Client: The target is a phosphoesterase from Clostridia, possibly just one domain of it.

Target sequence: MRLLVLSDSHGRKNLLLEAVELHPEADAVIFLGDGERDIEFLKELHPEIKLYAVCGNCDFNSSLPPFLIEKFGGKTVYATHGHYESVKYSLAVLKQKVYNCSASIALYGHTHVHDTTYEDEVWYVNPGSVSTGKYAMVDITDKGIMPILCDLYK

Starting binder: MHEVRKYALEVVEYIANNFIKNGPKIVEMKVRIYSISPSGKETTYLVHAIARSNTGREDEITLLIRERGDDFFVLQATIPYGR

The predicted pose of the binder on its target:
Amino acid sequence: MRLLVLSDSHGRKNLLLEAVELHPEADAVIFLGDGERDIEFLKELHPEIKLYAVCGNCDFNSSLPPFLIEKFGGKTVYATHGHYESVKYSLAVLKQKVYNCSASIALYGHTHVHDTTYEDEVWYVNPGSVSTGKYAMVDITDKGIMPILCDLYK
Amino acid sequence: MHEVRKYALEVVEYIANNFIKNGPKIVEMKVRIYSISPSGKETTYLVHAIARSNTGREDEITLLIRERGDDFFVLQATIPYGR
């Protein structure tokens, strides 16, 4: 199971498209908000993609959910933009929500800083902002979870 | 240290074969491993690898690997595409 994780495209739809097209092997694309119009463009060009999306703080009048809880490769994934959890200040609220649903992987955005943190058997993964070329993949196998930070410009 | 090196090489090869676009045939890997665990409870290793393909393309792979008891696992991998 391979997840392509992208966030905060902020109108840079061609960068979003480039990242997605680099990874046709991804089993799912997870978009963490602040680019609803950009993912609408992506869906028009690639309607075959299994896309999961949440709304961010800049997605006005969105029909997207504020978070998702899904199973990928037998692992529970909690996905949020992170603005409701105040992730710019700390991960404390996010960690509580993850604990409450027993997730093994937490995906969050909002800060535009790609990063991983491992705590209490949970990977906390921020793909950064695809508007600056940053994104992530999460590889889930019988050997475990491997978060991979990627950069289009590095 | 031998066991962490074996694990790191397996992970680097896995990444090169599965996450580098058009998986070029890798003919050379240069791998450096550093212990960076400041707490002393669980050892964390920084792995810096350069994989060279048969076309001369070089790809940098960075890993953070955690040792816990007899097991190793990946905290983070980094694959830059900025060329």

Consultant: All structures and outcomes here come from computational prediction, not from measurement.

Client: I'm tempted to drop the binder substitution Gln76Asn. Would I be missing a better binder?

Consultant: No, predicted binding falls sharply. Gln76, on the binder's fourth strand, hydrogen-bonds to target Thr116 and rests against Thr116 and Leu149. With Asn, no reliable complex emerges, perhaps because the shorter amide cannot reach as far.

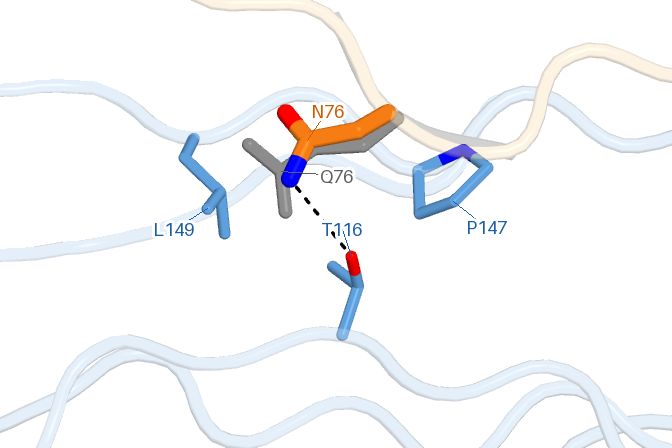
Gln76Asn near target Thr116, Pro147 and Leu149, with the old side chain gray, the new one orange and target residues blue. Here and below, any dashes link polar atoms that lie close in one sampled model; only those that persist from model to model count as bonds in the text.

Client: Would Phe73Met likely compromise the binder's hold?

Consultant: Yes, the predicted hold is far weaker. On that same strand, Met lies against target Tyr118 and Trp123, as Phe does. However, binder Arg68 loses its bonds to target Tyr118 and Glu121, and binder Val74 loses its backbone hydrogen bond to target Trp123. The flexible side chain may support this region less well.

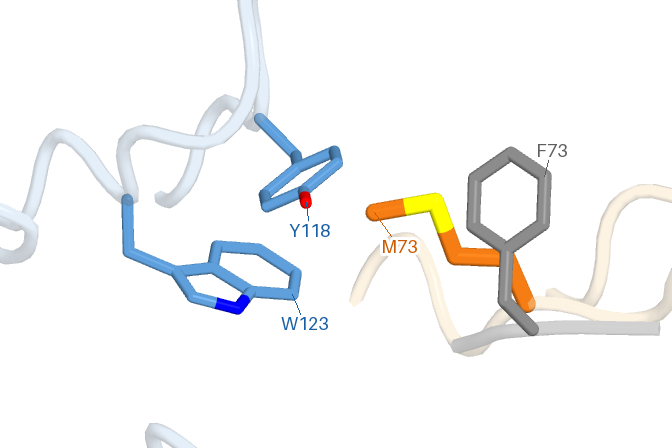
Phe73Met beside target Tyr118 and Trp123, with the old binder overlaid on the new pose.

Client: Is Lys21Phe expected to increase affinity?

Consultant: No, little change is expected. Lys21, in a binder loop, touches target Leu22 and hydrogen-bonds to its backbone. Phe makes no lasting contact, so those interactions seem dispensable in the starting design.

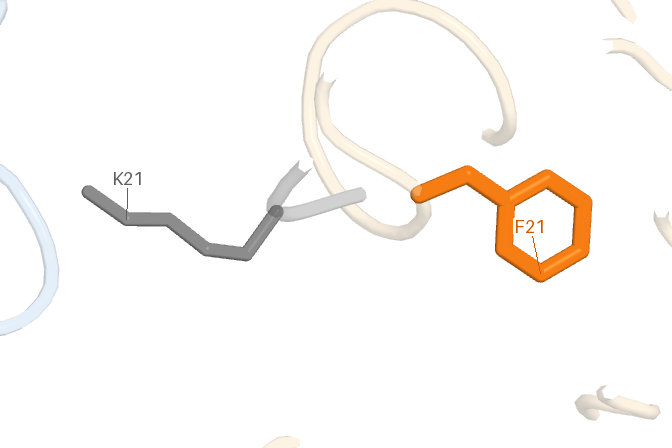
Lys21Phe, with the old binder overlaid on the new pose and no target residue near enough to draw.

Client: Would Phe73Val disrupt binding?

Consultant: No, predicted binding is about the same, so the starting design remains the running best. Val still meets target Tyr118 and Trp123, and the bonds lost with Met survive. An aromatic ring is apparently optional here; Phe and Val may both work because they are less flexible than Met.

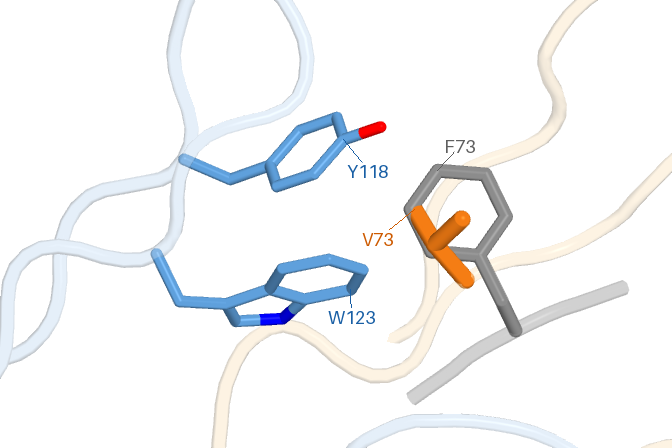
Phe73Val beside target Tyr118 and Trp123.

Client: Would skipping Ile20Ser mean missing a better binder?

Consultant: Yes, it is predicted to bind better and becomes the running best. Ile20, in the loop after the binder's first helix, has no stable target contact, whereas Ser grazes target Arg2, Leu22, His23 and Glu25. A small polar residue plausibly suits this largely polar patch. The helix's contacts also shift: binder Tyr7 gains a hydrogen bond to target Lys143, and binder Val11 replaces Ile15 against target Met146.

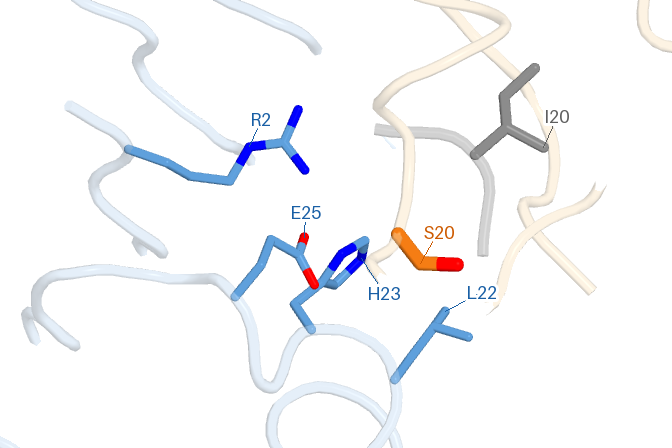
Ile20Ser near target Arg2, Leu22, His23 and Glu25, with the old binder overlaid on the new pose.

Client: Is Thr78Ile likely to loosen the hold?

Consultant: Yes, the modelled hold weakens. On the fourth strand, Thr78 only brushes target Leu149. Ile packs against it, but binder Gln76 loses its own contact with that leucine, so the extra hydrophobic contact may come at a neighbour's expense.

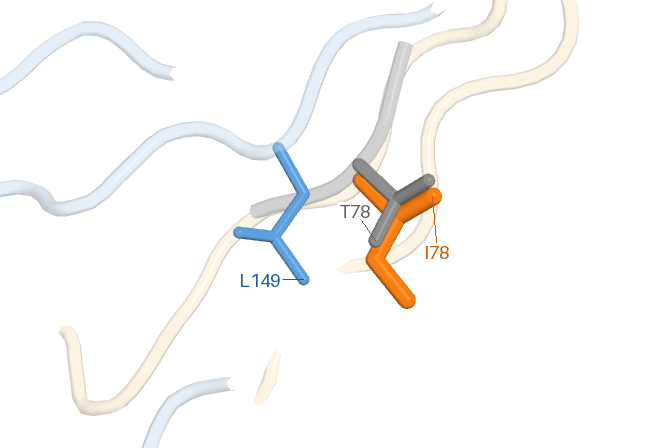
Thr78Ile beside target Leu149.

Client: Should we expect higher affinity from Glu10Lys?

Consultant: No, a large decrease is expected. In the running best, Glu10 on the first helix forms a salt bridge with target Lys143. With Lys, the binder has no dependable placement, plausibly because attraction turns into repulsion.

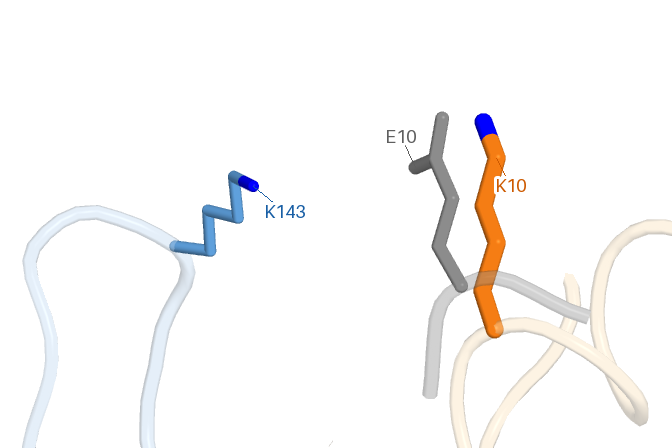
Glu10Lys near target Lys143.

Client: Does Lys21Asn disrupt binding?

Consultant: Yes, predicted binding declines. Lys21 now lies against target Pro24 and makes a backbone hydrogen bond to target Glu25, and Asn keeps neither. Phe also lost contact without a penalty, but that was before Ser20, so the lysine's value may depend on how this loop sits.

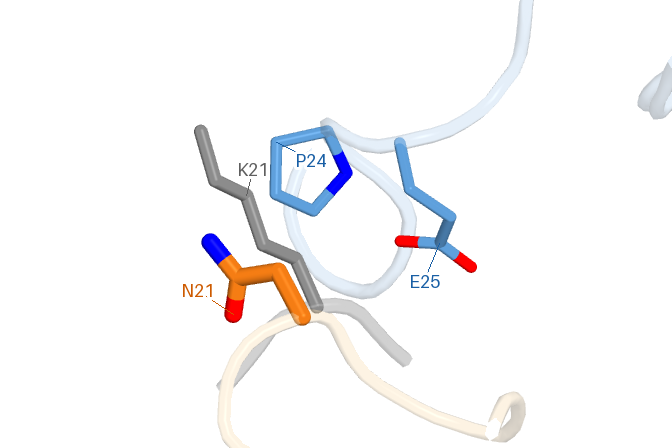
Lys21Asn near target Pro24 and Glu25.

Client: I'm inclined to leave out Tyr81Trp. Would I lose a better binder?

Consultant: No, it is predicted to bind less well. Tyr81, in the binder's tail, currently leans on target Lys154. Trp trades that packing for a backbone-to-backbone hydrogen bond with the same residue, and the larger ring may be harder to seat.

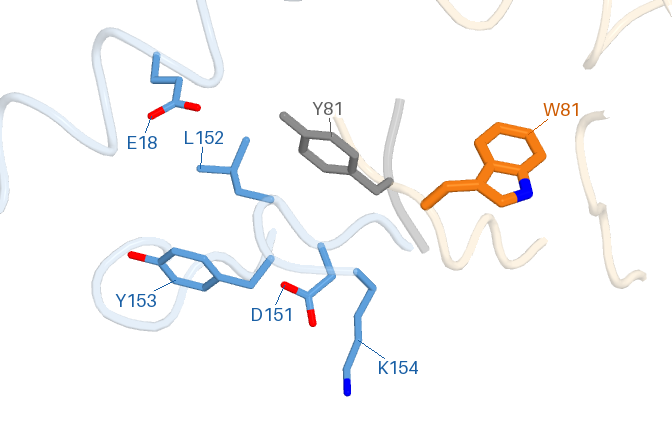
Tyr81Trp near target Glu18, Asp151, Leu152, Tyr153 and Lys154.

Client: Would Leu75Arg compromise the hold?

Consultant: Yes, severely, according to the prediction. Leu75, on the fourth strand, sits against the ring of target Tyr118. Arg yields no convincing docked structure, suggesting that a long, charged side chain is a poor replacement at this hydrophobic contact.

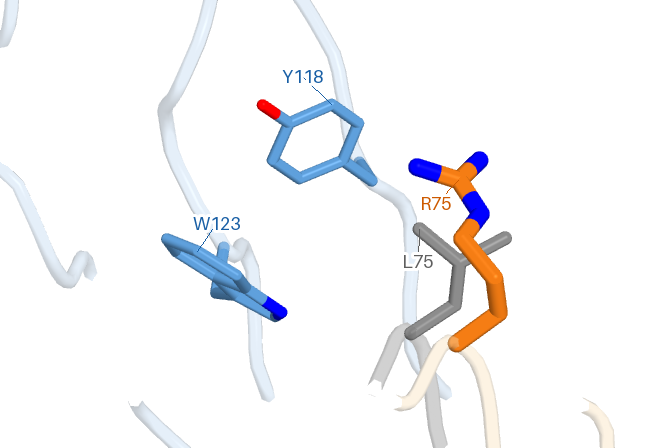
Leu75Arg near target Tyr118 and Trp123, with the variant overlaid on the earlier design's pose.

Client: Is Tyr7Val expected to raise affinity?

Consultant: No, a steep drop is expected. Tyr7 reaches from the first helix to hydrogen-bond with the backbone of target Lys143. Val cannot make that bond and is less comfortable in helices. Either could explain why the complex is no longer predicted with confidence.

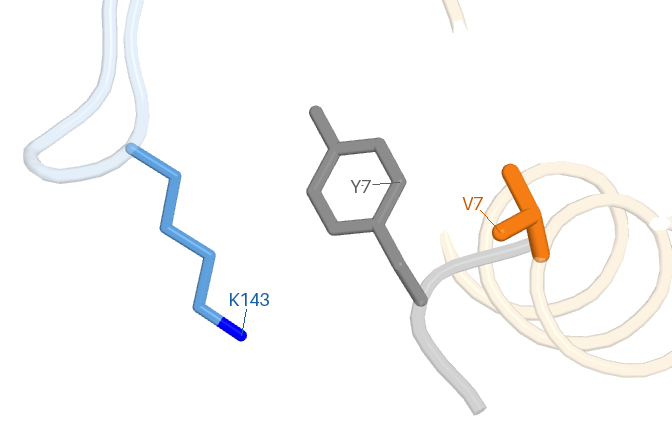
Tyr7Val near target Lys143.

Client: Would Ser20Leu interfere with binding?

Consultant: Yes, computed binding is weaker. Leu loses serine's light contacts with target Arg2, Leu22, His23 and Glu25, and the helix contacts gained with Ser20 disappear. Both Ile and Leu fare worse than Ser, which suggests that hydrophobic bulk is unwelcome here.

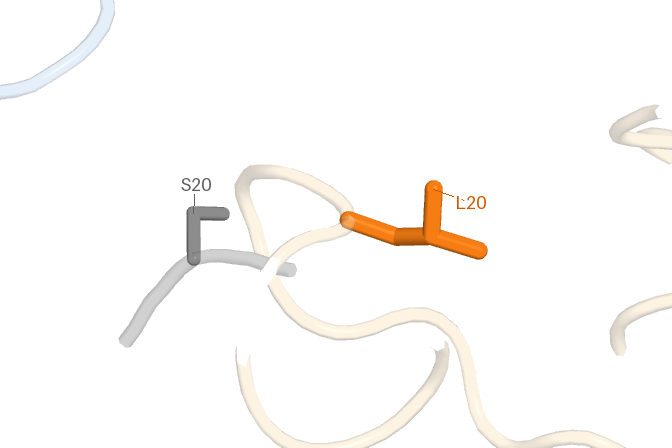
Ser20Leu, with the old binder overlaid on the new pose and no target residue near enough to draw.

Client: If I drop Glu10Arg, do I miss a better binder?

Consultant: No, predicted binding is far worse. The salt bridge partner for target Lys143 is gone, and no trustworthy arrangement emerges. Lys and Arg behave alike, pointing to positive charge as the likely problem.

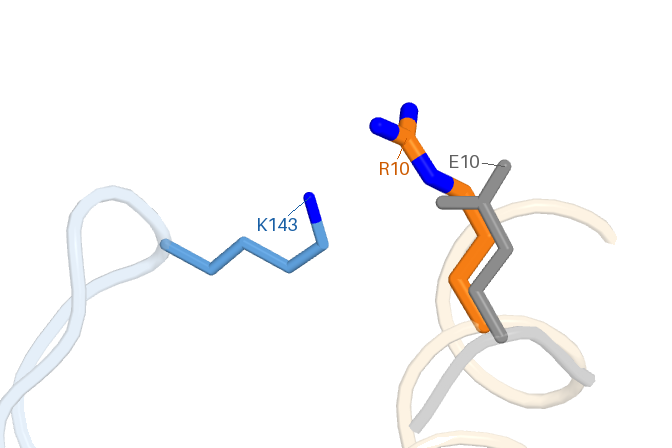
Glu10Arg near target Lys143.

Client: Is Pro80Lys likely to compromise the hold?

Consultant: Unlikely; the predicted hold tightens, and this variant becomes the running best, with Ser20 retained. At the end of the fourth strand, Pro80 touches target Lys154, while Lys touches both Lys154 and Asp151. Its charge may suit the aspartate, though no salt bridge appears, and removing proline may let the strand settle. Binder Asn18 gains a hydrogen bond to target Arg2 and binder Ile15 returns to target Met146, while binder Tyr7 loses its bond to target Lys143.

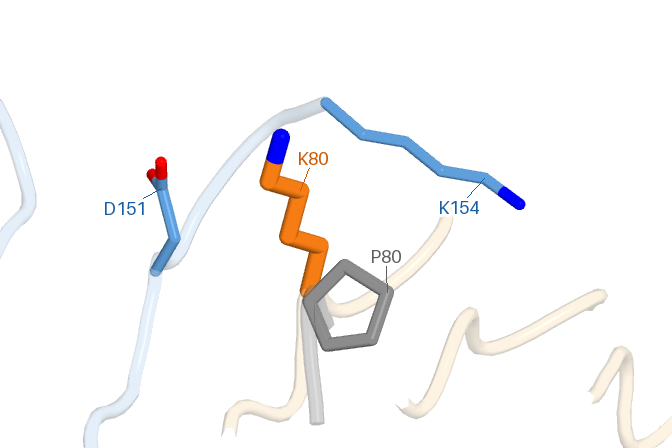
Pro80Lys beside target Asp151 and Lys154.

Client: With Lys80 in place, is Thr78Ile expected to increase affinity?

Consultant: No, essentially no change is expected, so Thr stays. Thr78 now packs against target Leu149 itself, and Ile simply does the same. The earlier penalty seems to depend on the surrounding design.

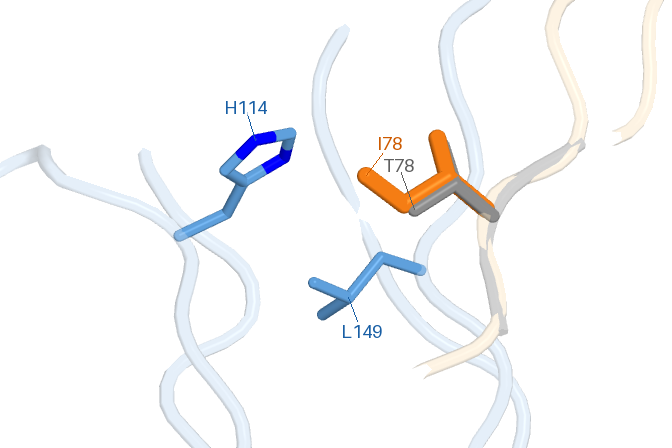
Thr78Ile near target His114 and Leu149.

Client: Would Gly23Asp disrupt binding?

Consultant: Yes, modelled binding weakens. Neither residue at this binder loop position holds a target contact, yet binder Ile15 loses target Met146, and binder Tyr81 loses target Leu22 and His23. The effect looks indirect: glycine may permit a loop shape that Asp disfavors.

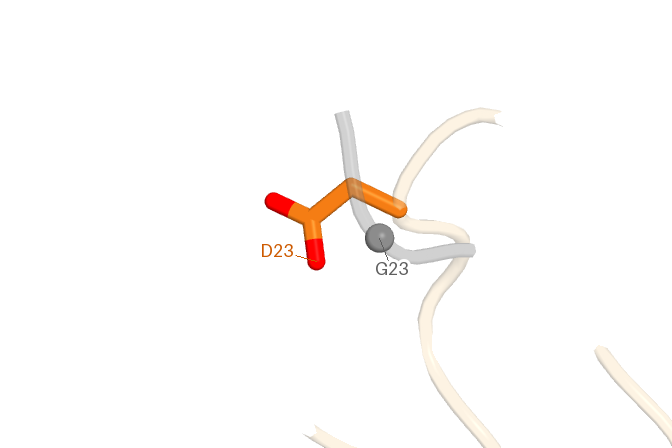
Gly23Asp, with no target residue near enough to draw.

Client: I'm tempted to set Tyr81Phe aside. Would that cost me a better binder?

Consultant: No, predicted binding declines. Both rings now rest on target Leu22, His23 and Cys150, and both residues keep a backbone hydrogen bond with target Asp151. Those contacts don't explain why the hydroxyl would matter, although binder Asn18 and Phe19 do lose interactions with target Arg2.

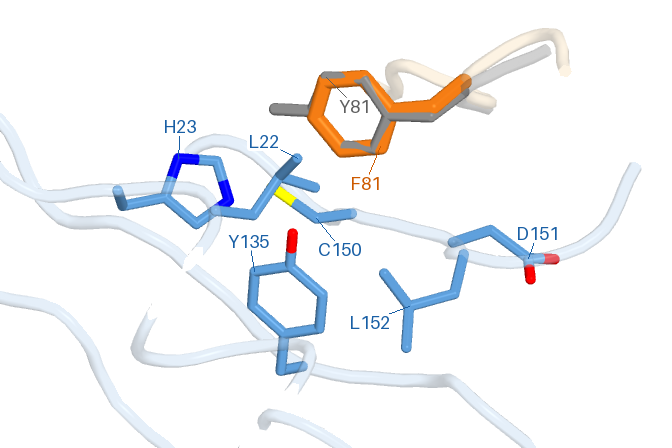
Tyr81Phe among target Leu22, His23, Tyr135, Cys150, Asp151 and Leu152.

Client: Would Glu58Asp weaken the hold?

Consultant: Unlikely; the predicted hold is about the same, and Glu stays. On the binder's third strand, neither residue makes a persistent target contact, and the charge is conserved.

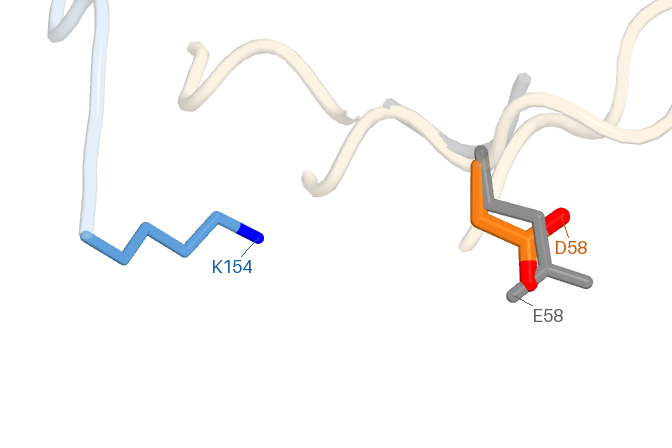
Glu58Asp near target Lys154.

Client: Which design comes out best overall?

Consultant: The one carrying Ile20Ser + Pro80Lys. It is predicted to bind far better than the start, with a confidently modelled interface.

Final binder: MHEVRKYALEVVEYIANNFSKNGPKIVEMKVRIYSISPSGKETTYLVHAIARSNTGREDEITLLIRERGDDFFVLQATIKYGR

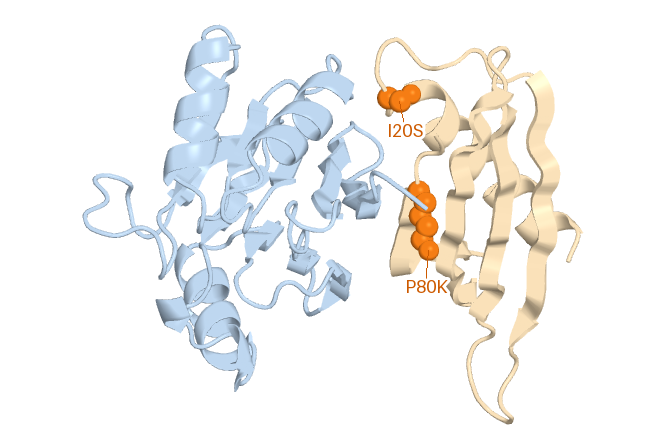
The final complex, with the target pale blue, the binder pale orange and the side chains that differ from the start as orange spheres.

Client: What does this target want from a binder?

Consultant: The predictions favor a strand whose backbone pairs with the target: binder Leu75 bonds to target Thr116, and binder Ala77, Ile79 and Tyr81 bond along target Leu149 and Asp151. On that strand, they favor Phe or Val at 73 and Leu at 75 for the target's Tyr118 and Trp123 patch, Gln at 76, and Lys over Pro at 80. Just beyond, Tyr at 81 fares better than Phe or Trp.

Alongside, binder Tyr14, Ile15 and Phe19 cover target Met137, Met146 and Ile148, while binder Tyr14 and Asn18 hydrogen-bond to target Asp139 and Arg2, respectively, though none of these binder positions is varied. In the adjoining binder loop, the predictions favor small, polar Ser at 20, with Lys at 21 and Gly at 23. They also support keeping binder Tyr7 and Glu10, although their bonds to target Lys143 are absent from the final model.

They argue against positive charge at binder positions 10 and 75, shorter side chains at 7 and 76, Met at 73 and hydrophobic bulk at 20. Added hydrophobicity at 78 brings no predicted gain.